Interviewer: The target is a cytidyltransferase-like domain-containing protein from Chloroflexota: MYGDLDCIDDLFNEIIDYVVINTDGEVVSSKKIVDKPKAFLSGYFNPLHSGHQILASVAGNELGTQVYFELAISSIGKSELTRDELFKRVLQFNGIAPVVLTNADMFYKKAILFNGVTFVVGWDTAVRIIDPLYYGGEIKEMYSKLRGIMGANCRFLVAGRLDKDRFYTLDNINIPKEFEDMFISVPEDKFRIDLSSTDLRKK

The starting binder is a nanobody, numbered sequentially along its chain: QVQLQESGGGLVQAGGSLRLSCKASGITFRISVITWYRQAPGKERELVALIFRKGGRYTVDSVKGRFTISRDNVQNTVYLEMNNLKPEDTAVYYCNAKIIGSYDQYWGQGTQVTVSS

Predicted structure:
């Protein structure tokens, strides 16, 4: 009883919005999903490393829900993944964690697909989310996109980061007042990882 | 905990066909995906095809339409049917199994496929 992964072609051709690949290998198109994911850890996962997995587990316990890894098939500043490269990355998750494949390369686009979702992010990603540089240098564009995310009832759960002997948290990020309630910290006592020993986090 | 044994390789002329087998033994009910890889001399090992435990199959673009992956649950065997073989398909073919709830994965010994022109 084996099916083809034709829904992957549908994703690349923008016929469907996303594909879920569950831990047990079940592949479900967005048109057939029953239980929508409620939390994502987005990344490139080239490669997936233990810091990602520990964060997903800790966030899942904090939120009381399964955290899905999310992989966009295209990213700003990078070429669209080939199908072969996509499956190389997908294989890292099979047996370990569920993954969602999207063609949404910005958090506001992901928020449109998944109302009410919590985005699990690292400290560096949270800094980028509120940096106008990543919106073409336009602070008005940044605010517009953040308002869209907030209007979709989405939140960011922000993990701290150890850099040498300093631990950076949400408190170290100057979040604009309008969006302060959209950002929530992972308690430090639940997640403290020395990512300097896993240099693969930033690649 | 899982052992994989490839078979069915050999020498074949271009345009010919072969069927590779990957027989699994041990705790086979915990396998989440079986994957075929190949490695040509001097090249990196590359993905060829995969089949998930719950269904879903993928073959890479370079062999799509020529190679078909399938599974026989009674025999605990995954097959790679290779048709219209080309010299560039020459490689050692390996099967790999990943395990539910674990980082563990298992490799077979490999089987040589040689396609002459």
């Amino acid at each position: 009883m084996y099916g083809d992964l034709d829904c992957i072609d549908d994703l690349f051709n923008e016929i469907i919005d996303y594909v879920v690949i569950n831990t047990d290998g079940e592949v479900v198109s967005s048109k057939k999903i029953v239980d929508k994911p409620k939390a994502f850890l987005s990344g490139y996962f080239n490669p997936l490393h233990s810091g990602h997995q520990i964060l997903a587990s800790v966030a899942g316990n904090e939120l009381g829900t399964q955290v899905y890894f999310e992989l966009a098939i295209s990213s700003i500043g990078k070429s669209e993944l080939t199908r072969d490269e996509l499956f190389k990355r997908v294989l890292q998750f099979n047996g370990i964690a569920p993954v969602v494949l999207t063609n949404a390369d910005m958090f506001y686009k992901k928020a449109i697909l998944f109302n009410g979702v919590t985005f699990v992010v690292g400290w560096d990603t949270a800094v980028r989310i509120i940096d106008p540089l990543y919106y073409g240098g336009e602070i008005k564009e940044m605010y517009s996109k953040l308002r869209g995310i907030m209007g979709a009832n989405c939140r960011f759960l922000v993990a701290g980061r150890l850099d040498k002997d300093r631990f950076y948290t949400l408190d170290n990020i100057n979040i604009p007042k309008e969006f302060e309630d959209m950002f929530i910290s992972v308690p430090e006592d639940k997640f403290r990882i020395d990512l300097s020993s896993t240099d693969l986090r930033k690649k | 905990q899982v052992q994989l044994q490839e078979s069915g390789g050999g020498l074949v002329q271009a345009g010919g066909s072969l069927r590779l087998s990957c027989k699994a033994s041990g705790i086979t009910f915990r396998i989440s995906v079986i994957t075929w890889y190949r490695q040509a001399p001097g090249k990196e090992r590359e993905l060829v095809a995969l089949i998930f435990r719950k269904g879903g199959r993928y073959t890479v673009d370079s062999v799509k339409g020529r190679f078909t992956i399938s599974r026989d649950n009674v025999q605990n065997t995954v097959y790679l049917e290779m048709n219209n073989l080309k010299p560039e398909d020459t490689a050692v073919y390996y099967c790999n199994a990943k395990i539910i709830g674990s980082y563990d994965q298992y490799w077979g010994q490999g089987t040589q496929v040689t396609v002459s022109s």

How does it sit?

Designer: Its CDR2 residues L50, F52 and Y58 gather around F87 on a target helix, while CDR1 meets the target's N94 and CDR3 its G95 and I96. Plausible as they may be, all structures and binding effects here are computed, not measured.

Interviewer: Judge the variant with T to S at position 35, R to D at 53 and G to A at 56: does predicted binding drop?

Designer: Yes, it drops, and no reliable pose emerges. All were marginal contacts, but CDR2's position 53 lies near the target's D24, so an acid there may be repelled.

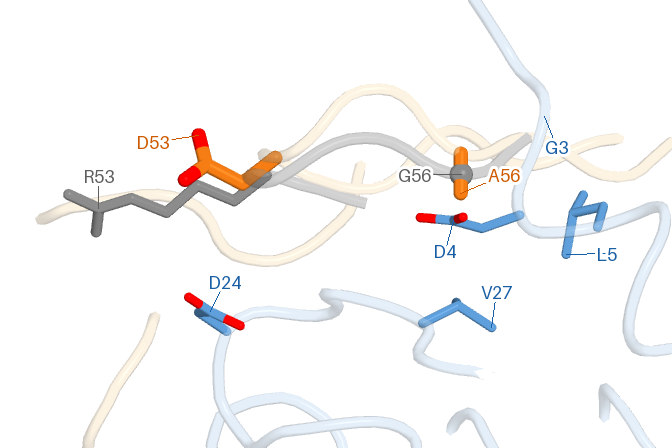
G to A at 56 and R to D at 53 near target G3, L5 and D24, with old side chains gray, new ones orange and target residues blue. Throughout, dashed lines are the polar contacts of just the one model drawn; the text follows the consensus of the predictions, so the two can differ.

Interviewer: Where does K to Y at position 98 with I to E at 99 land relative to the parent?

Designer: Below it in predicted binding, with placement uncertain. In CDR3, K98 lay against the target's L91 while I99 only grazed G95, so losing the lysine may matter more.

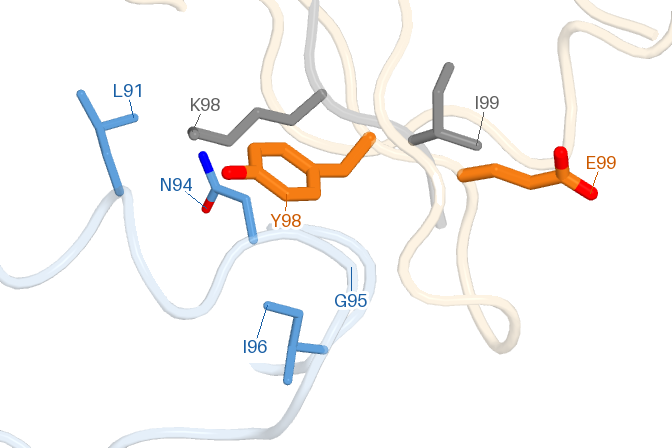
K to Y at 98 and I to E at 99 near target L91 and G95.

Interviewer: How do F to N at position 52, I to H at 99 and G to H at 101 look?

Designer: Poor; modelled binding deteriorates, without a dependable pose. Asparagine probably cannot replace the ring's coverage of target G25, V27, F87 and N94, and histidine may disturb G101's backbone hydrogen bond to target G95.

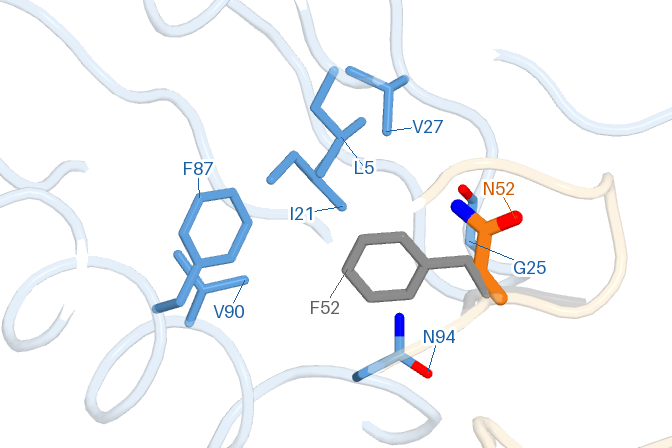
F to N at 52 amid target G25, V27, F87 and N94.

Interviewer: Judge F to Y at position 52, R to T at 57 and I to V at 99: does binding drop?

Designer: No, the prediction climbs sharply, making this the parent. Y52 leaves the target's F87, reaches L5 and I21, and hydrogen-bonds to N94, which loses its bond to binder S32. K98 gains a bond to target L91's backbone. T57 gives up a salt bridge to target D4 and a backbone bond to G3, while V99 stays peripheral. Tyrosine plausibly helps by combining packing with polarity, though no variant isolates it.

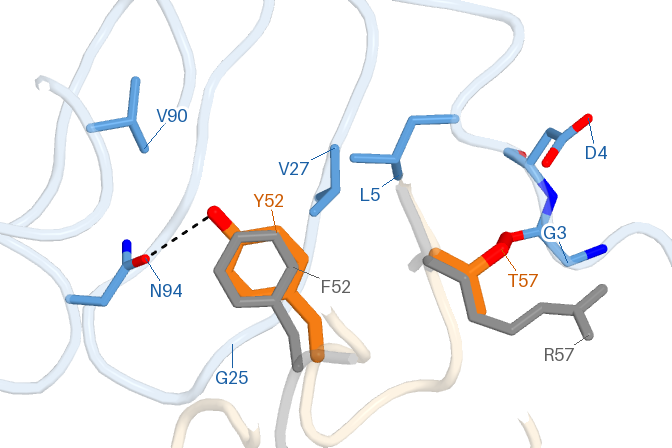
F to Y at 52 and R to T at 57 near target D4, V27 and N94.

Interviewer: Where does the variant with S to T at position 32, Y to R at 52 and Y to F at 58 land?

Designer: Far below the parent in predicted binding, with no trustworthy pose. Arginine puts charge against a largely nonpolar patch, and F58 lacks the hydroxyl for bonding to target D84. S32's bond to target T23's backbone may also suffer.

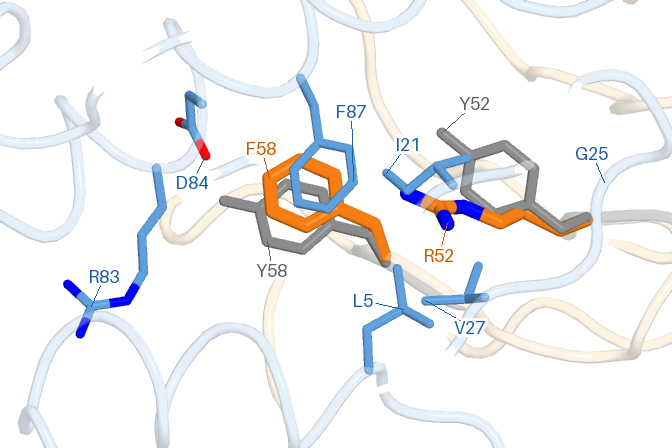
Y to R at 52 and Y to F at 58 near target V27, D84 and F87.

Interviewer: How do L to F at position 50, Y to T at 52 and I to L at 100 look?

Designer: Very poor; computed binding falls steeply and placement is unresolved. Threonine is probably too short to replace the tyrosine, and F50 may crowd target F87 and L91. I100 had rested on target D24.

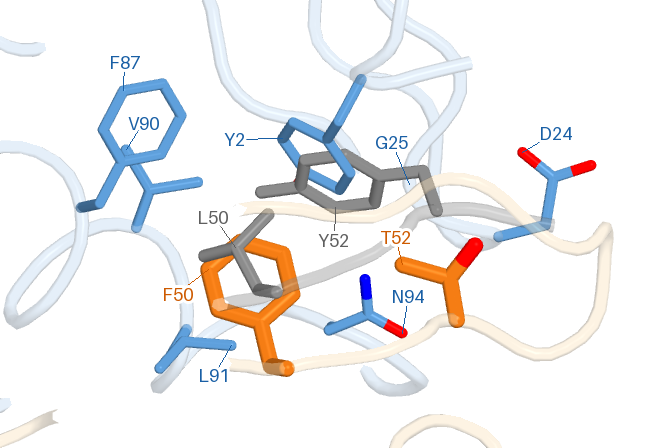
Y to T at 52 and L to F at 50 near target F87, L91 and N94.

Interviewer: Judge Y to F at position 52, G to P at 56 and Y to Q at 103: does binding drop?

Designer: Yes, it is predicted to. P56 reaches the target's V27, and Q103 retains contact with Q53 and I96. F52 still packs broadly but cannot hydrogen-bond to N94, which suggests the hydroxyl matters.

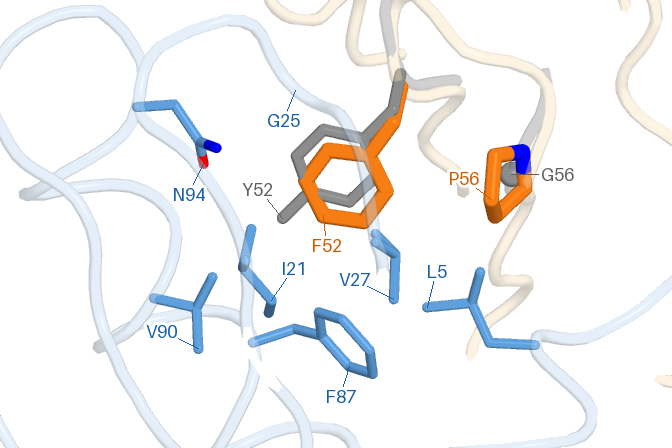
Y to F at 52 and G to P at 56 near target V27 and N94.

Interviewer: Where does a CDR1 variant with F to N at position 29, S to A at 32 and I to M at 34 land?

Designer: Above the parent in predicted binding, so it takes over. Position 32 trades its bond to target T23's backbone for packing against D24. The others make no stable contact before or after, so the contacts leave the gain partly unexplained.

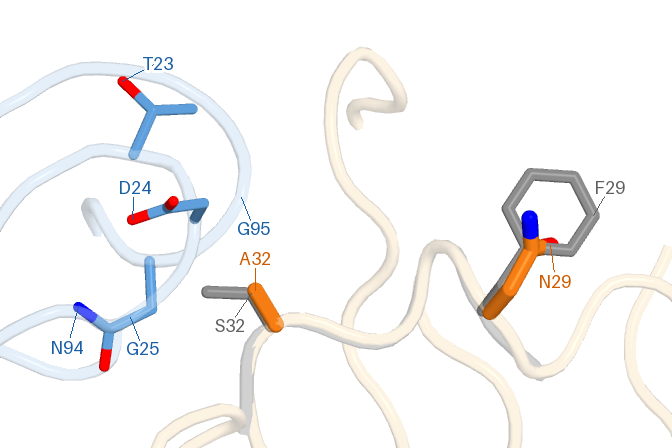
S to A at 32 and F to N at 29, with target T23 and D24.

Interviewer: How do A to G at position 32, Y to D at 52 and K to D at 98 look?

Designer: Very poor; expected binding plunges, with no convincing pose. The methyl against target D24, the ring by V27 and the lysine bonded to L91 all go. The added acids probably also suit this acid-edged site badly.

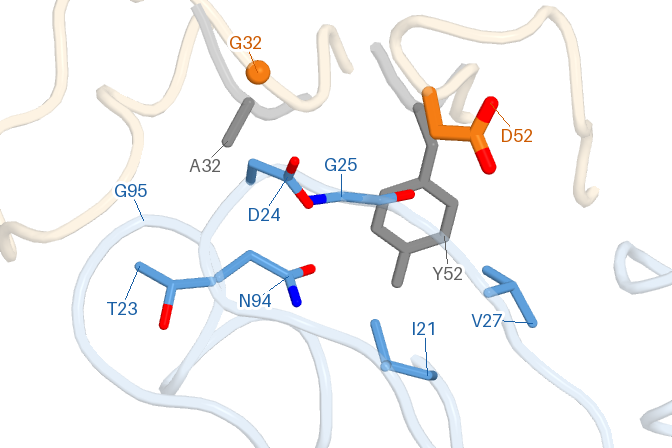
Y to D at 52 and A to G at 32 near target D24, V27 and N94.

Interviewer: Judge G to A at position 55, G to R at 101 and S to T at 102: does binding drop?

Designer: Yes, heavily in the model, and the nanobody docks differently. Position 101 loses its backbone bond to target G95, and the arginine pairs with D17 instead. A55 meets target N115 and A152, and T102 skims E14. The original fit may need glycine's compactness.

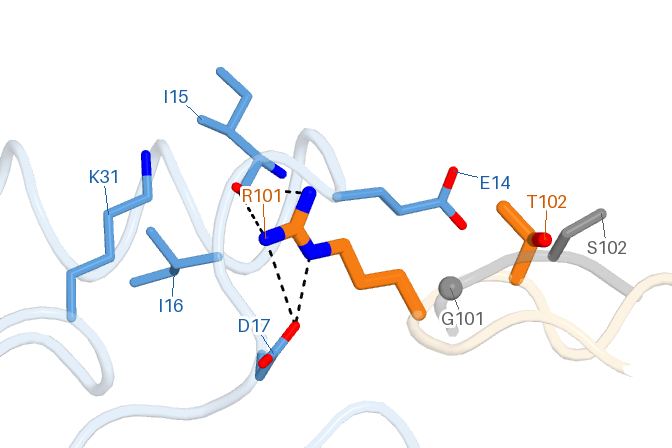
G to R at 101 and S to T at 102 near target E14 and D17.

Interviewer: Where does the variant with Y to S at position 58, I to F at 100 and S to T at 102 land?

Designer: Far below the parent by prediction, with no settled pose. Y58 lay along target R83, D84 and F87, a span serine probably cannot cover. A ring at 100 might also crowd target D24.

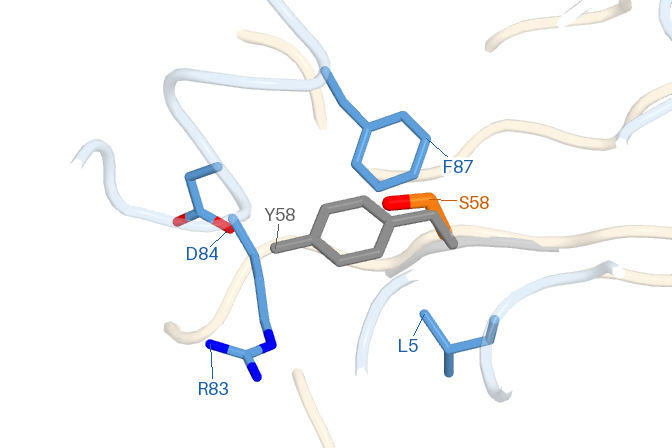
Y to S at 58 near target R83, D84 and F87.

Interviewer: How do A to H at position 32, K to N at 98 and Y to V at 103 look?

Designer: Very poor; modelled binding deteriorates greatly and the pose shifts. These positions leave the target's D24, L91 and I96 for partners including D181, N153 and L63, respectively. Those new contacts apparently fail to compensate.

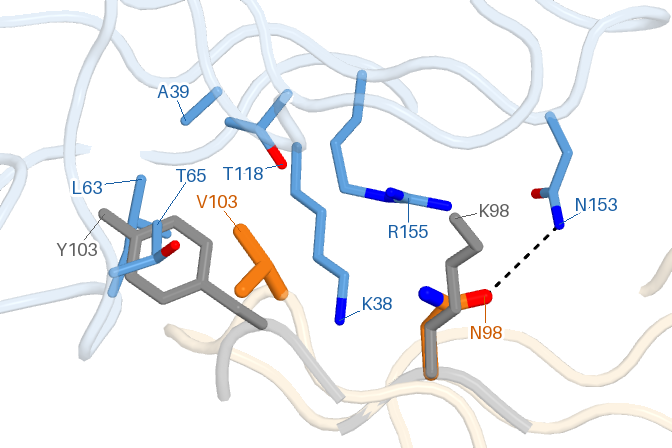
Y to V at 103 and K to N at 98 near target L63, N153 and R155.

Interviewer: Judge K to Y at position 54 with Y to P at 103: does binding drop?

Designer: No, predicted binding climbs, and this becomes the parent. K54 leaned on the target's E26; Y54 keeps that contact and both packs against and hydrogen-bonds to D24. P103 abandons target Q53 and merely brushes I96. CDR2's new contacts may outweigh that loss, or proline may stiffen CDR3 usefully.

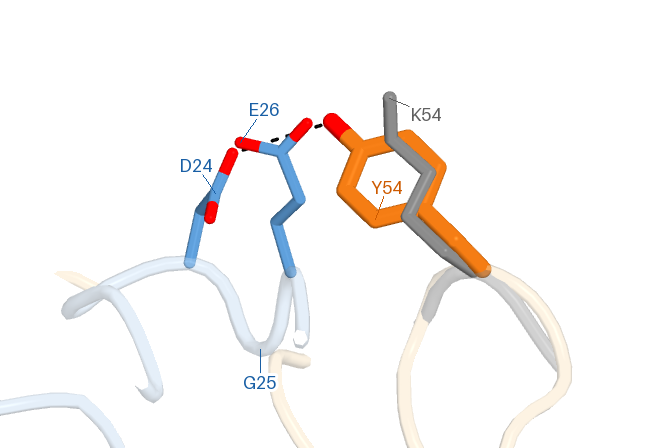
K to Y at 54 beside target D24, G25 and E26.

Interviewer: Where does the variant with T to A at position 35, L to A at 50 and Y to H at 58 land?

Designer: Below the parent in computed binding. H58 still packs on the target helix and bonds to R83 and D84. However, A50 loses F87 and hardly reaches L91, A35 loses its faint contact, and binder Y52 slips from I21 and V27 toward F87. Thinner hydrophobic packing is a likely cause.

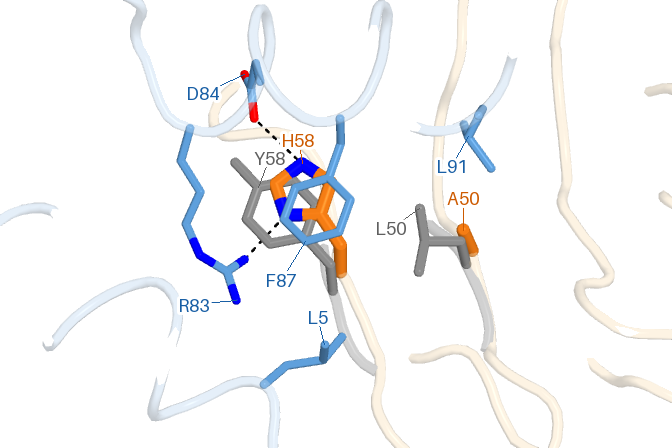
Y to H at 58 and L to A at 50 near target D84, F87 and L91.

Interviewer: How do A to Q at position 32, K to T at 98 and P to M at 103 look?

Designer: Very poor; predicted binding falls a long way, leaving no credible pose. Threonine probably cannot match lysine's reach to target L91 and N94, and glutamine may crowd D24.

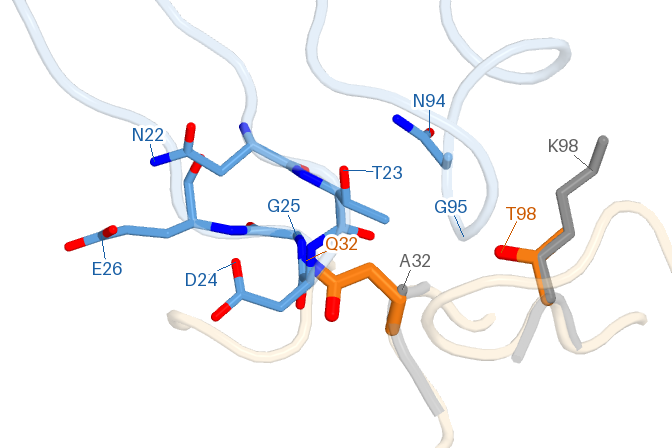
A to Q at 32 and K to T at 98 near target D24 and N94.

Interviewer: Judge Y to F at position 52, Y to S at 54 and Y to V at 58: does binding drop?

Designer: Yes, drastically in the prediction, and the pose is uncertain. These tyrosines hydrogen-bonded to target N94, D24 and D84, respectively, and removing them together probably strips much of CDR2's grip.

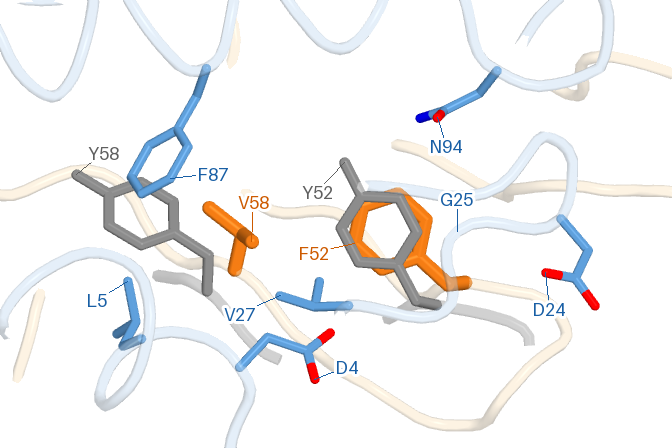
Y to F at 52 and Y to V at 58 near target V27, F87 and N94.

Interviewer: Where does the variant with A to L at position 32, V to L at 33 and G to S at 55 land?

Designer: Far below the parent in predicted binding. L32 adds target N94 to its D24 contact, L33 keeps L91 and N94, and S55 skims D4. Yet binder Y52 loses I21 and V27, and R53 loses D24, suggesting that a bulkier CDR1 displaces CDR2.

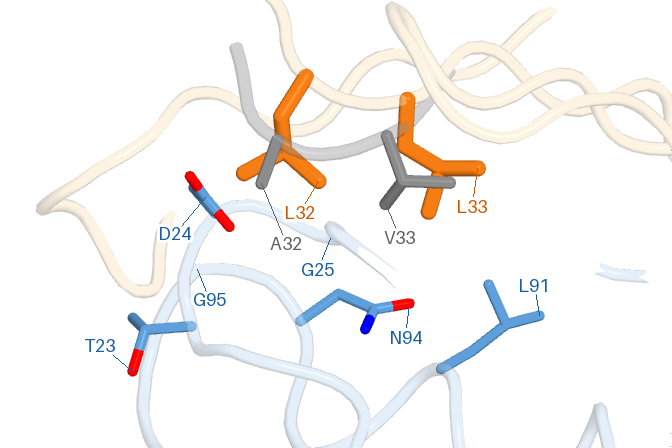
A to L at 32 and V to L at 33 near target D24, L91 and N94.

Interviewer: Which design comes out best?

Designer: The parent carrying N29, A32, M34, Y52, Y54, T57, V99 and P103, predicted to bind far better than the start through a confidently modelled interface: QVQLQESGGGLVQAGGSLRLSCKASGITNRIAVMTWYRQAPGKERELVALIYRYGGTYTVDSVKGRFTISRDNVQNTVYLEMNNLKPEDTAVYYCNAKVIGSPDQYWGQGTQVTVSS

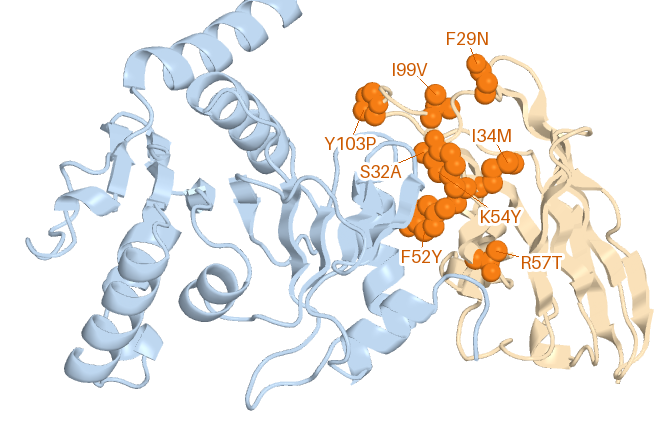
The final complex, target pale blue and binder pale orange, with side chains that differ from the start as orange spheres.

Interviewer: What does this target want from a binder?

Designer: The predictions favor CDR2 tyrosines that both pack and hydrogen-bond: Y52 against target I21, V27 and N94, Y54 against D24, and Y58 against D84 and F87. They favor medium-sized hydrophobes, V33 and L50, over target L91, lysine's long reach at 98, and compact A32 and G101. Since mutations came in groups, individual roles remain inferences, but the predictions argue against bulk at 32 and 33, small or charged residues at 52, shrinking 50, and added acids facing this site.